Researcher: The target is a TolC family protein from Aeromonas, with this sequence: MFLPILALLSSYTHAEGLLDIYNLAKQKDPQLLESKAMRDQSFEKINEEQASFLPKINLGLSANYVDDNLDMQTGSATNSAINLEQSLYNSANWINLDLAAKNATLSDVSYVLEHQNLVLRTIQTYFNVLQAEDSLIYSQATKKAIQRQLAQTQQRFEVGLAAITDVHEAEAAFDQSFADEIYACLLIRS

The starting minibinder is: QVLKKQVQQMKKLFQQFKKIVKRRKKGKKGKKFVKKVKKNFLKIFKIFLKLQKKLKKLEKKLS

Predicted complex (target, then binder):
């Protein structure tokens, strides 16, 4: 019976260190993982803009090659339209690429901020647990002191040195201290 | 402005750390626990500083 309780206390006092909790949260936090996914999506959009530019140029060149046999005037007008389209597409594509790069940088900023928030939340939670443990130790010491007082008052009542009302007051104090210990245990588990 | 919030929160956590260390420093068990917690906190503080530097670098990139 005492071995399971001792093992539980050892496990409780052997709680994972602050760094271990941080590493676990880094892998499991849905907010951080979401921010990372959004950042990765933003960088993929840059690749999409680059790929979209290349296939359109190749199709235009293929169409121009087929039409060269008709006449010089038609081929010249087609080449001028393709060059104008490529120039306008290059300007718009360059602007779109620059916009995608800036959006990727903004997403990277958001990811790094969420990482910092994770660090801060982890530290705060760990310190809250430590403070709750201190409260539990205090409550346990108080309960033990009140339990001794109750035992003394009960002994005095048995020999006629204390009134029954003194026993009831000591019992109420013990019940309150027991409730305080339970509350401290709940703070640790929160 | 966001960066200032993060630094202020870290300062608040450092003050809490000092209080906890002071309470638990009593006894041989407390000294070992305090030493371990100080080591781990310093490692996480370094991670926080690296992230702060990265944020400043990214902020310059956006300028």
């Amino acid at each position: 019976m005492f071995l399971p309780i001792l093992a539980l206390l050892s496990s409780y006092t052997h709680a994972e260190g602050l760094l271990d909790i941080y590493n676990l949260a880094k892998q499991k936090d849905p907010q951080l993982l979401e921010s990372k996914a959004m950042r990765d999506q933003s960088f993929e959009k840059i690749n999409e803009e680059q790929a979209s530019f290349l296939p359109k140029i190749n199709l235009g060149l293929s169409a121009n090659y087929v039409d060269d046999n008709l006449d010089m005037q038609t081929g010249s007008a087609t080449n001028s339209a393709i060059n104008l389209e490529q120039s306008l597409y290059n300007s718009a594509n360059w602007i779109n690429l620059d916009l995608a790069a800036k959006n990727a940088t903004l997403s990277d900023v958001s990811y790094v901020l969420e990482h910092q928030n994770l660090v801060l939340r982890t530290i705060q939670t760990y310190f809250n647990v430590l403070q709750a443990e201190d409260s539990l130790i205090y409550s346990q010491a108080t309960k033990k002191a009140i339990q001794r007082q109750l035992a003394q008052t009960q002994q005095r009542f048995e020999v006629g040195l204390a009134a029954i009302t003194d026993v009831h007051e000591a019992e109420a104090a013990f019940d309150q201290s027991f409730a305080d210990e339970i509350y401290a245990c709940l703070l640790i588990r929160s | 402005q966001v960066l200032k919030k993060q630094v202020q929160q870290m300062k608040k956590l450092f003050q809490q750390f000092k209080k906890i260390v002071k309470r638990r420093k009593k006894g041989k068990k407390g000294k070992k626990f305090v030493k371990k917690v100080k080591k781990n906190f310093l490692k996480i503080f370094k991670i926080f500083l690296k992230l702060q530097k990265k944020l400043k670098k990214l902020e310059k990139k956006l300028s």

Modeller: All structures and binding outcomes here are computer predictions, not measurements.

Researcher: What does Asn40Asp, in the binder's second helix, do?

Modeller: It is predicted to be helpful and becomes the baseline. Like asparagine, aspartate rests against target Leu19, but it adds a hydrogen bond to the backbone of target Leu18. A carboxylate is a good partner for an exposed backbone NH, which may explain the gain.

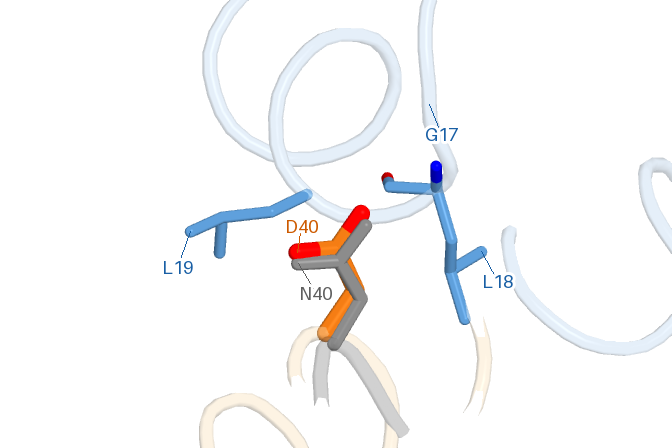
Asn40Asp beside target Gly17, Leu18 and Leu19, with the old side chain gray, the new one orange and target residues blue. Only one of the repeated predictions is pictured each time, with dashes for its possible hydrogen bonds; only those that persist from model to model count as bonds in the text.

Researcher: And Leu58Ile, farther along that helix?

Modeller: The modelled interface deteriorates, so leucine stays. Leucine touches target Asp108 and Val109, whereas isoleucine keeps only Val109, and some packing elsewhere is lost. Branching closer to the backbone probably fits this surface less well.

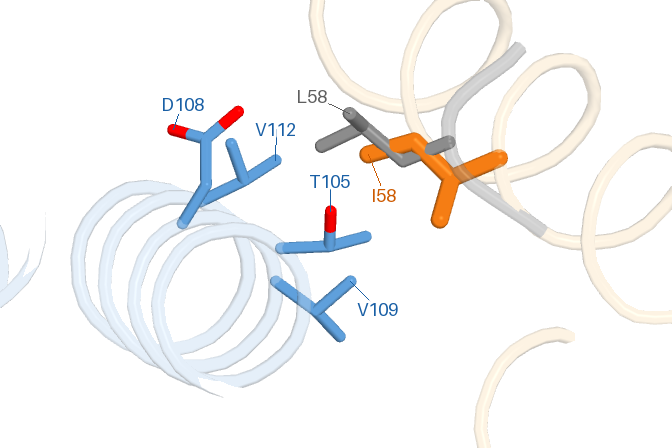
Leu58Ile with target Thr105, Asp108, Val109 and Val112.

Researcher: What about Met10Phe, in the first helix?

Modeller: It is predicted to be harmless but offers no gain, so methionine remains. Methionine lies against target Leu120 and Ile123, while the ring meets only Leu120. Another large nonpolar group seems an adequate substitute.

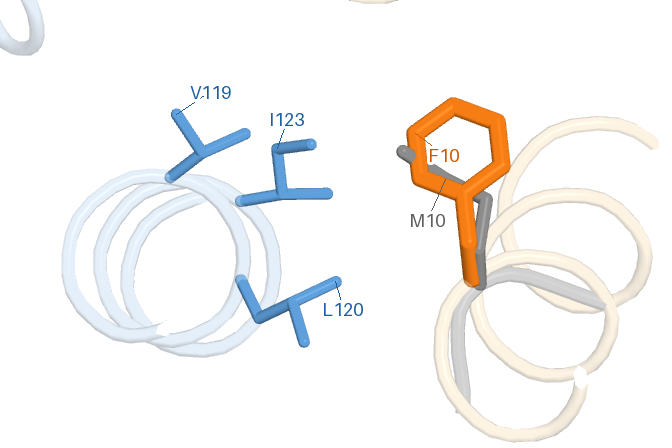
Met10Phe with target Val119, Leu120 and Ile123.

Researcher: And Met10Gly at the same position?

Modeller: That is a predicted loss, and it is dropped. Glycine gives up target Ile123 and only grazes Leu120. Since phenylalanine also loses Ile123, the likelier causes are the uncovering of Leu120 and glycine's tendency to loosen a helix.

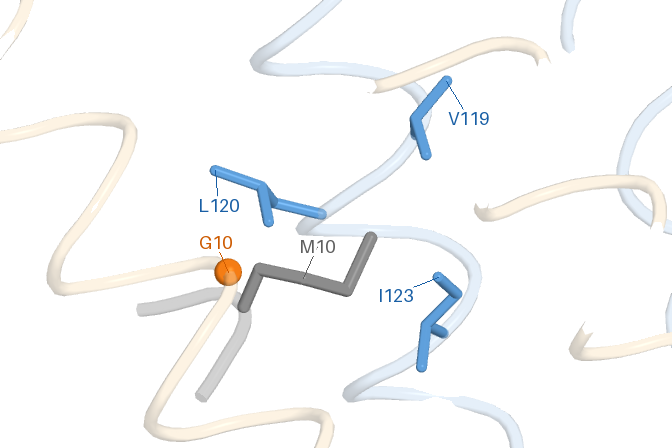
Met10Gly with target Val119, Leu120 and Ile123.

Researcher: How does Phe48Leu, in the second helix, fare?

Modeller: The design is predicted to bind more weakly, so phenylalanine stays. The ring spans target Gln116, Val119 and Leu120, but leucine misses Leu120, and binder Leu13 loses that contact too. Leucine may be too small to cover this largely nonpolar patch.

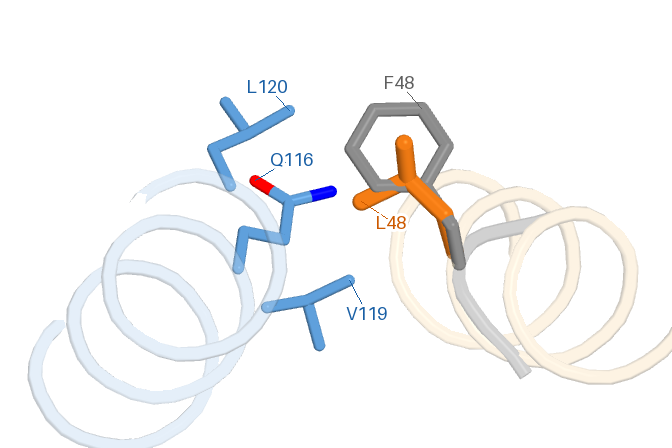
Phe48Leu with target Gln116, Val119 and Leu120.

Researcher: Back at binder position 58, what comes of Leu58Tyr?

Modeller: It is predicted to be harmful and is set aside. Tyrosine keeps leucine's contacts with target Asp108 and Val109, reaches Thr105 and hydrogen bonds to Asp108. Those additions do not explain the loss. Binder Val2 and Lys43 lose their packing, so the bulky ring may shift how the binder sits.

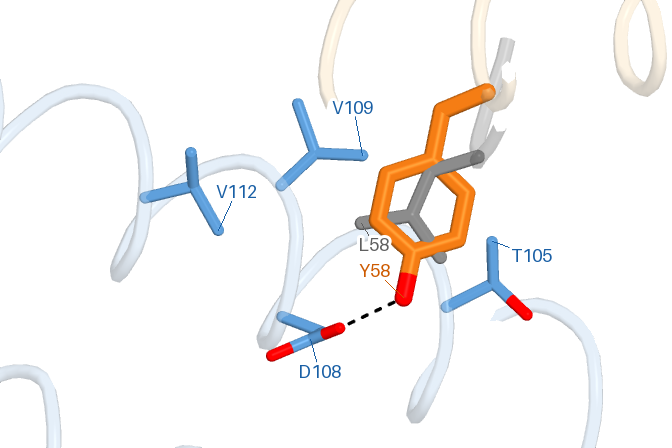
Leu58Tyr with target Thr105, Asp108, Val109 and Val112.

Researcher: And a different ring at binder position 48, Phe48His?

Modeller: The modelled interface deteriorates, and the baseline stands. Histidine merely brushes target Gln116 and leaves Val119 and Leu120, while binder Gln52 loses its hydrogen bond to Gln116. Together with the leucine round, this suggests the site prefers a side chain both large and hydrophobic.

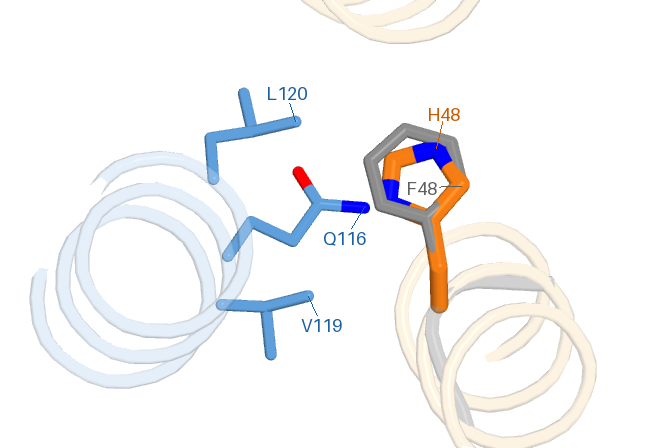
Phe48His with target Gln116, Val119 and Leu120.

Researcher: What happens with Leu55Met, also in the second helix?

Modeller: Predicted binding is about the same, and the change is not kept. Methionine retains leucine's contacts with target Val109, Val112 and Leu113 but loses Gln116, so leucine's exact shape appears dispensable.

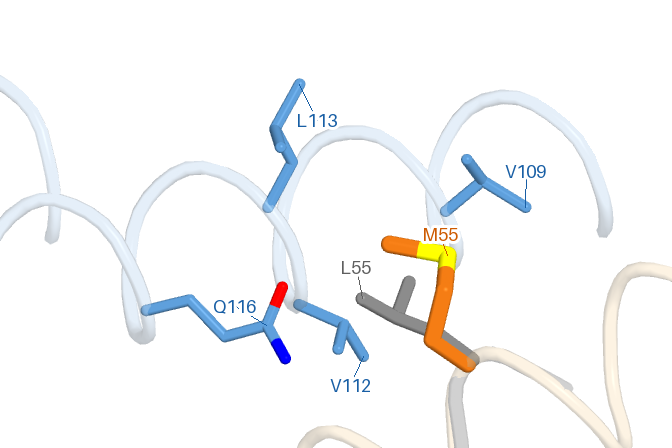
Leu55Met with target Val109, Val112, Leu113 and Gln116.

Researcher: And Leu55Asp?

Modeller: This is a predicted gain, and it joins Asn40Asp in the baseline. Aspartate touches target Val112 and Leu113, giving up Val109 and Gln116. Elsewhere, binder Gln16 gains a hydrogen bond to target Gln131, and binder Gln6 reaches target Leu120. The local contacts do not explain the improvement, though a small repositioning of the binder might.

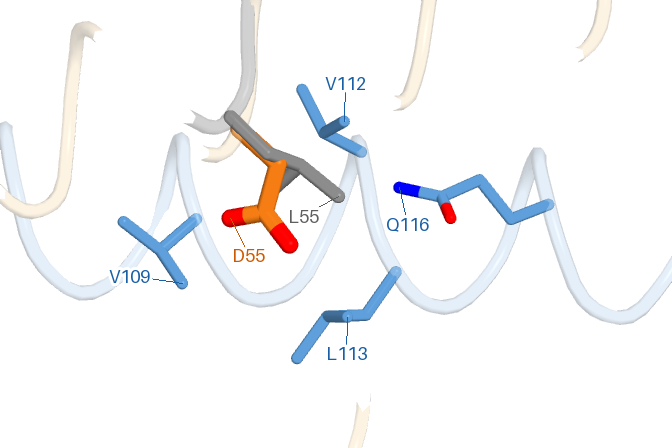
Leu55Asp with target Val109, Val112, Leu113 and Gln116.

Researcher: What does Gln9Met do in the first helix?

Modeller: It is predicted to be harmless, with no advantage, so glutamine stays. Either side chain leans on target Leu120, and extra hydrophobicity apparently adds little here.

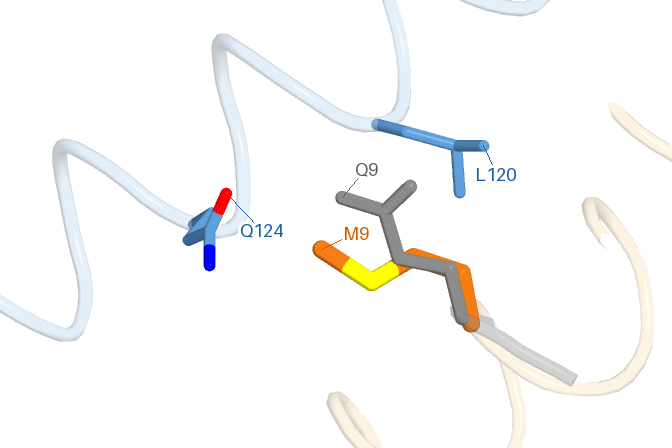
Gln9Met with target Leu120 and Gln124.

Researcher: How about Val2Glu, in the loop at the binder's beginning?

Modeller: The result is a predicted loss, so valine is retained. Both residues only skim target Leu113, and the contacts leave the difference unexplained.

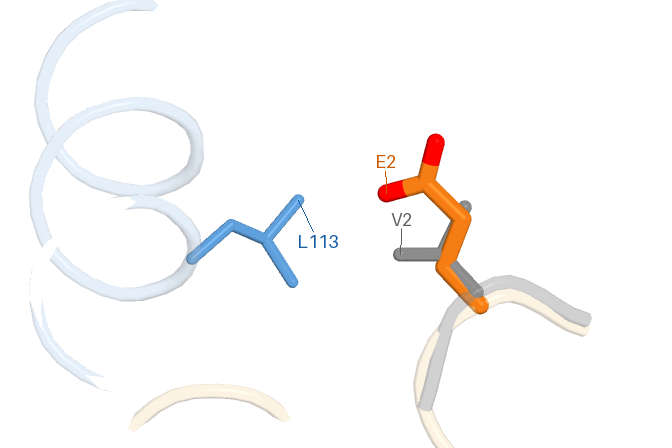
Val2Glu with target Leu113.

Researcher: And Leu13Tyr, in the first helix?

Modeller: The design is predicted to bind far more weakly, and leucine stays. Tyrosine still meets target Leu120, Ile123, Gln124 and Phe127, and adds a hydrogen bond to Gln124. However, binder Gln16 loses its hydrogen bonds to target Gln124 and Gln131. The larger ring may crowd a snug site and displace its neighbour.

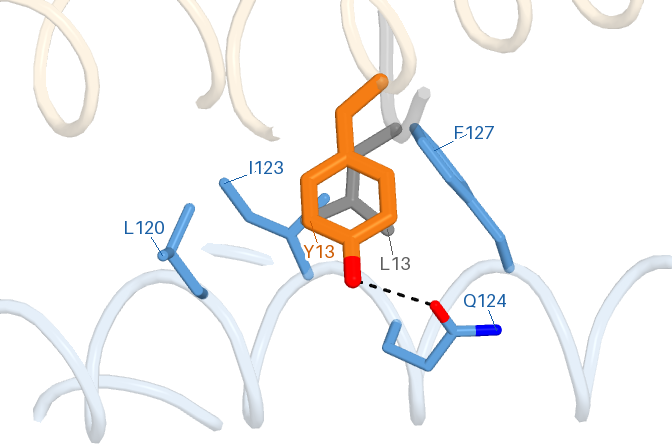
Leu13Tyr with target Leu120, Ile123, Gln124 and Phe127.

Researcher: What follows from Leu51Lys, in the second helix?

Modeller: The modelled interface deteriorates sharply, so the change is discarded. Lysine keeps target His115 and Gln116 but loses Val112, and the hydrogen bond from binder Gln52 to Gln116 disappears. Placing a charge where leucine packs is probably costly, because lysine would have to shed water without gaining an acidic partner.

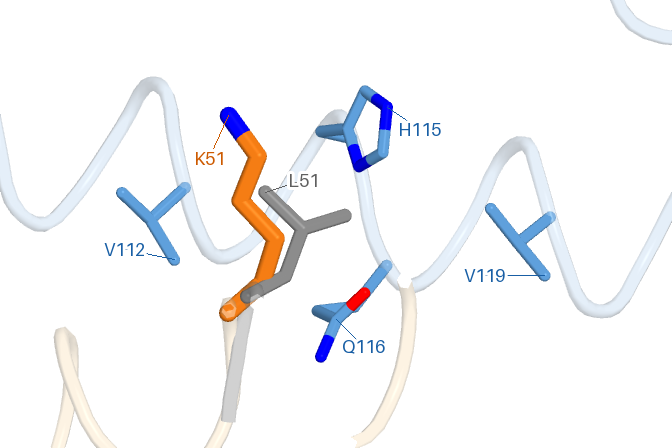
Leu51Lys with target Val112, His115, Gln116 and Val119.

Researcher: And Lys43Arg, earlier in that helix?

Modeller: The prediction is essentially unchanged, and the baseline keeps lysine. Both side chains are positive and hardly reach target Leu19, which suggests a peripheral position.

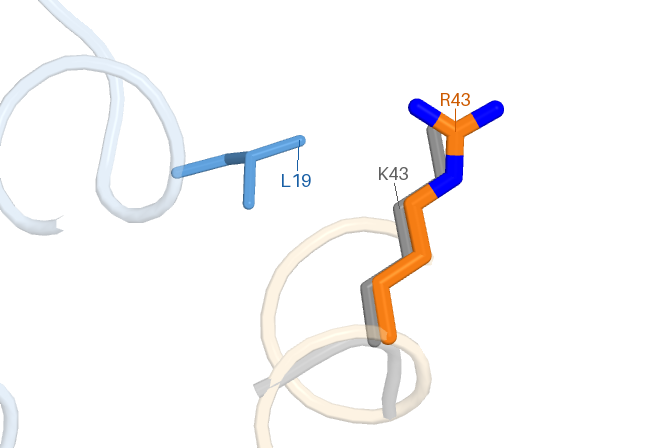
Lys43Arg with target Leu19.

Researcher: What about Leu62Pro, at the far end of the second helix?

Modeller: It is predicted to be harmful and is not adopted. Leucine sits against target Thr105 and Leu106, whereas proline makes no lasting contact. Proline has less reach and lacks a backbone NH, so it may also fray the helix.

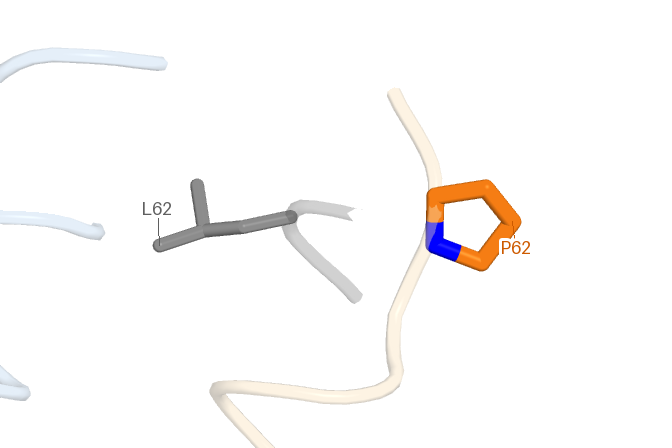
Leu62Pro, with the old binder laid onto the new pose and no target residue near enough to draw.

Researcher: And Gln6Glu, in the first helix?

Modeller: The modelled interface improves, and the change enters the baseline. Glutamine touches target Gln116 and Leu120 and hydrogen bonds to Asn117. Glutamate instead lies against Leu113 and Leu120, while binder Asp55 loses its packing on the target. These contacts give no clear reason for the gain, but an acid may ease repulsion within this lysine-rich binder.

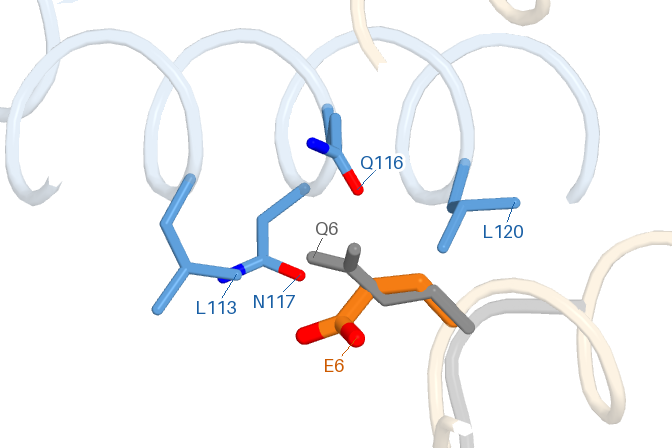
Gln6Glu with target Leu113, Gln116, Asn117 and Leu120.

Researcher: Which design comes out best overall?

Modeller: The one carrying Gln6Glu, Asn40Asp and Leu55Asp, which is predicted to bind far more tightly than the start: QVLKKEVQQMKKLFQQFKKIVKRRKKGKKGKKFVKKVKKDFLKIFKIFLKLQKKDKKLEKKLS

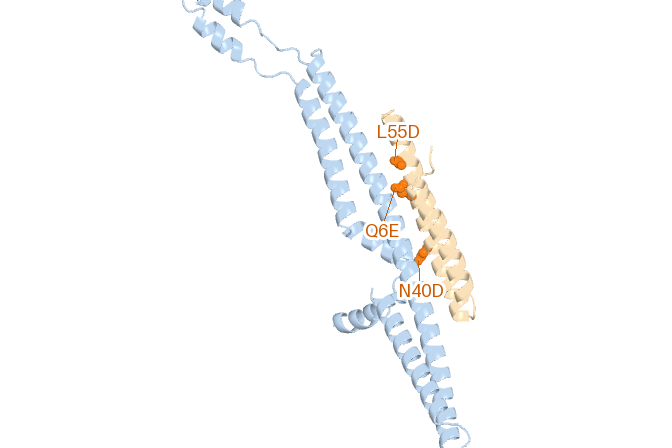
The final complex, with the target pale blue, the binder pale orange and the side chains that differ from the start as orange spheres.

Researcher: What does this target want from a binder?

Modeller: The predictions favor a long hydrophobic face formed by both binder helices. Leu13 fits among target Leu120, Ile123 and Phe127, Phe48 covers target Val119 and Leu120, and Leu51 meets target Val112. Binder position 10 suits a sizeable nonpolar side chain, and leucines at 58 and 62 extend the face toward target Val109 and Leu106. Binder Phe17, Ile20, Phe41 and Ile44 add packing, and Arg24 forms salt bridges with target Glu133 and Asp134, although no round tests them.

Acids are favored at particular binder positions: aspartate at 40, where it hydrogen bonds to the backbone of target Leu18 and Leu19, and, for less certain reasons, glutamate at 6 and aspartate at 55. That preference does not extend to glutamate at 2.

The predictions weigh most heavily against tyrosine at binder position 13 and lysine at 51. They also disfavor glycine at 10, smaller or more polar side chains at 48, isoleucine or tyrosine at 58, and proline at 62. As both tyrosines suggest, an added hydrogen bond need not make up for replacing a well-fitted leucine.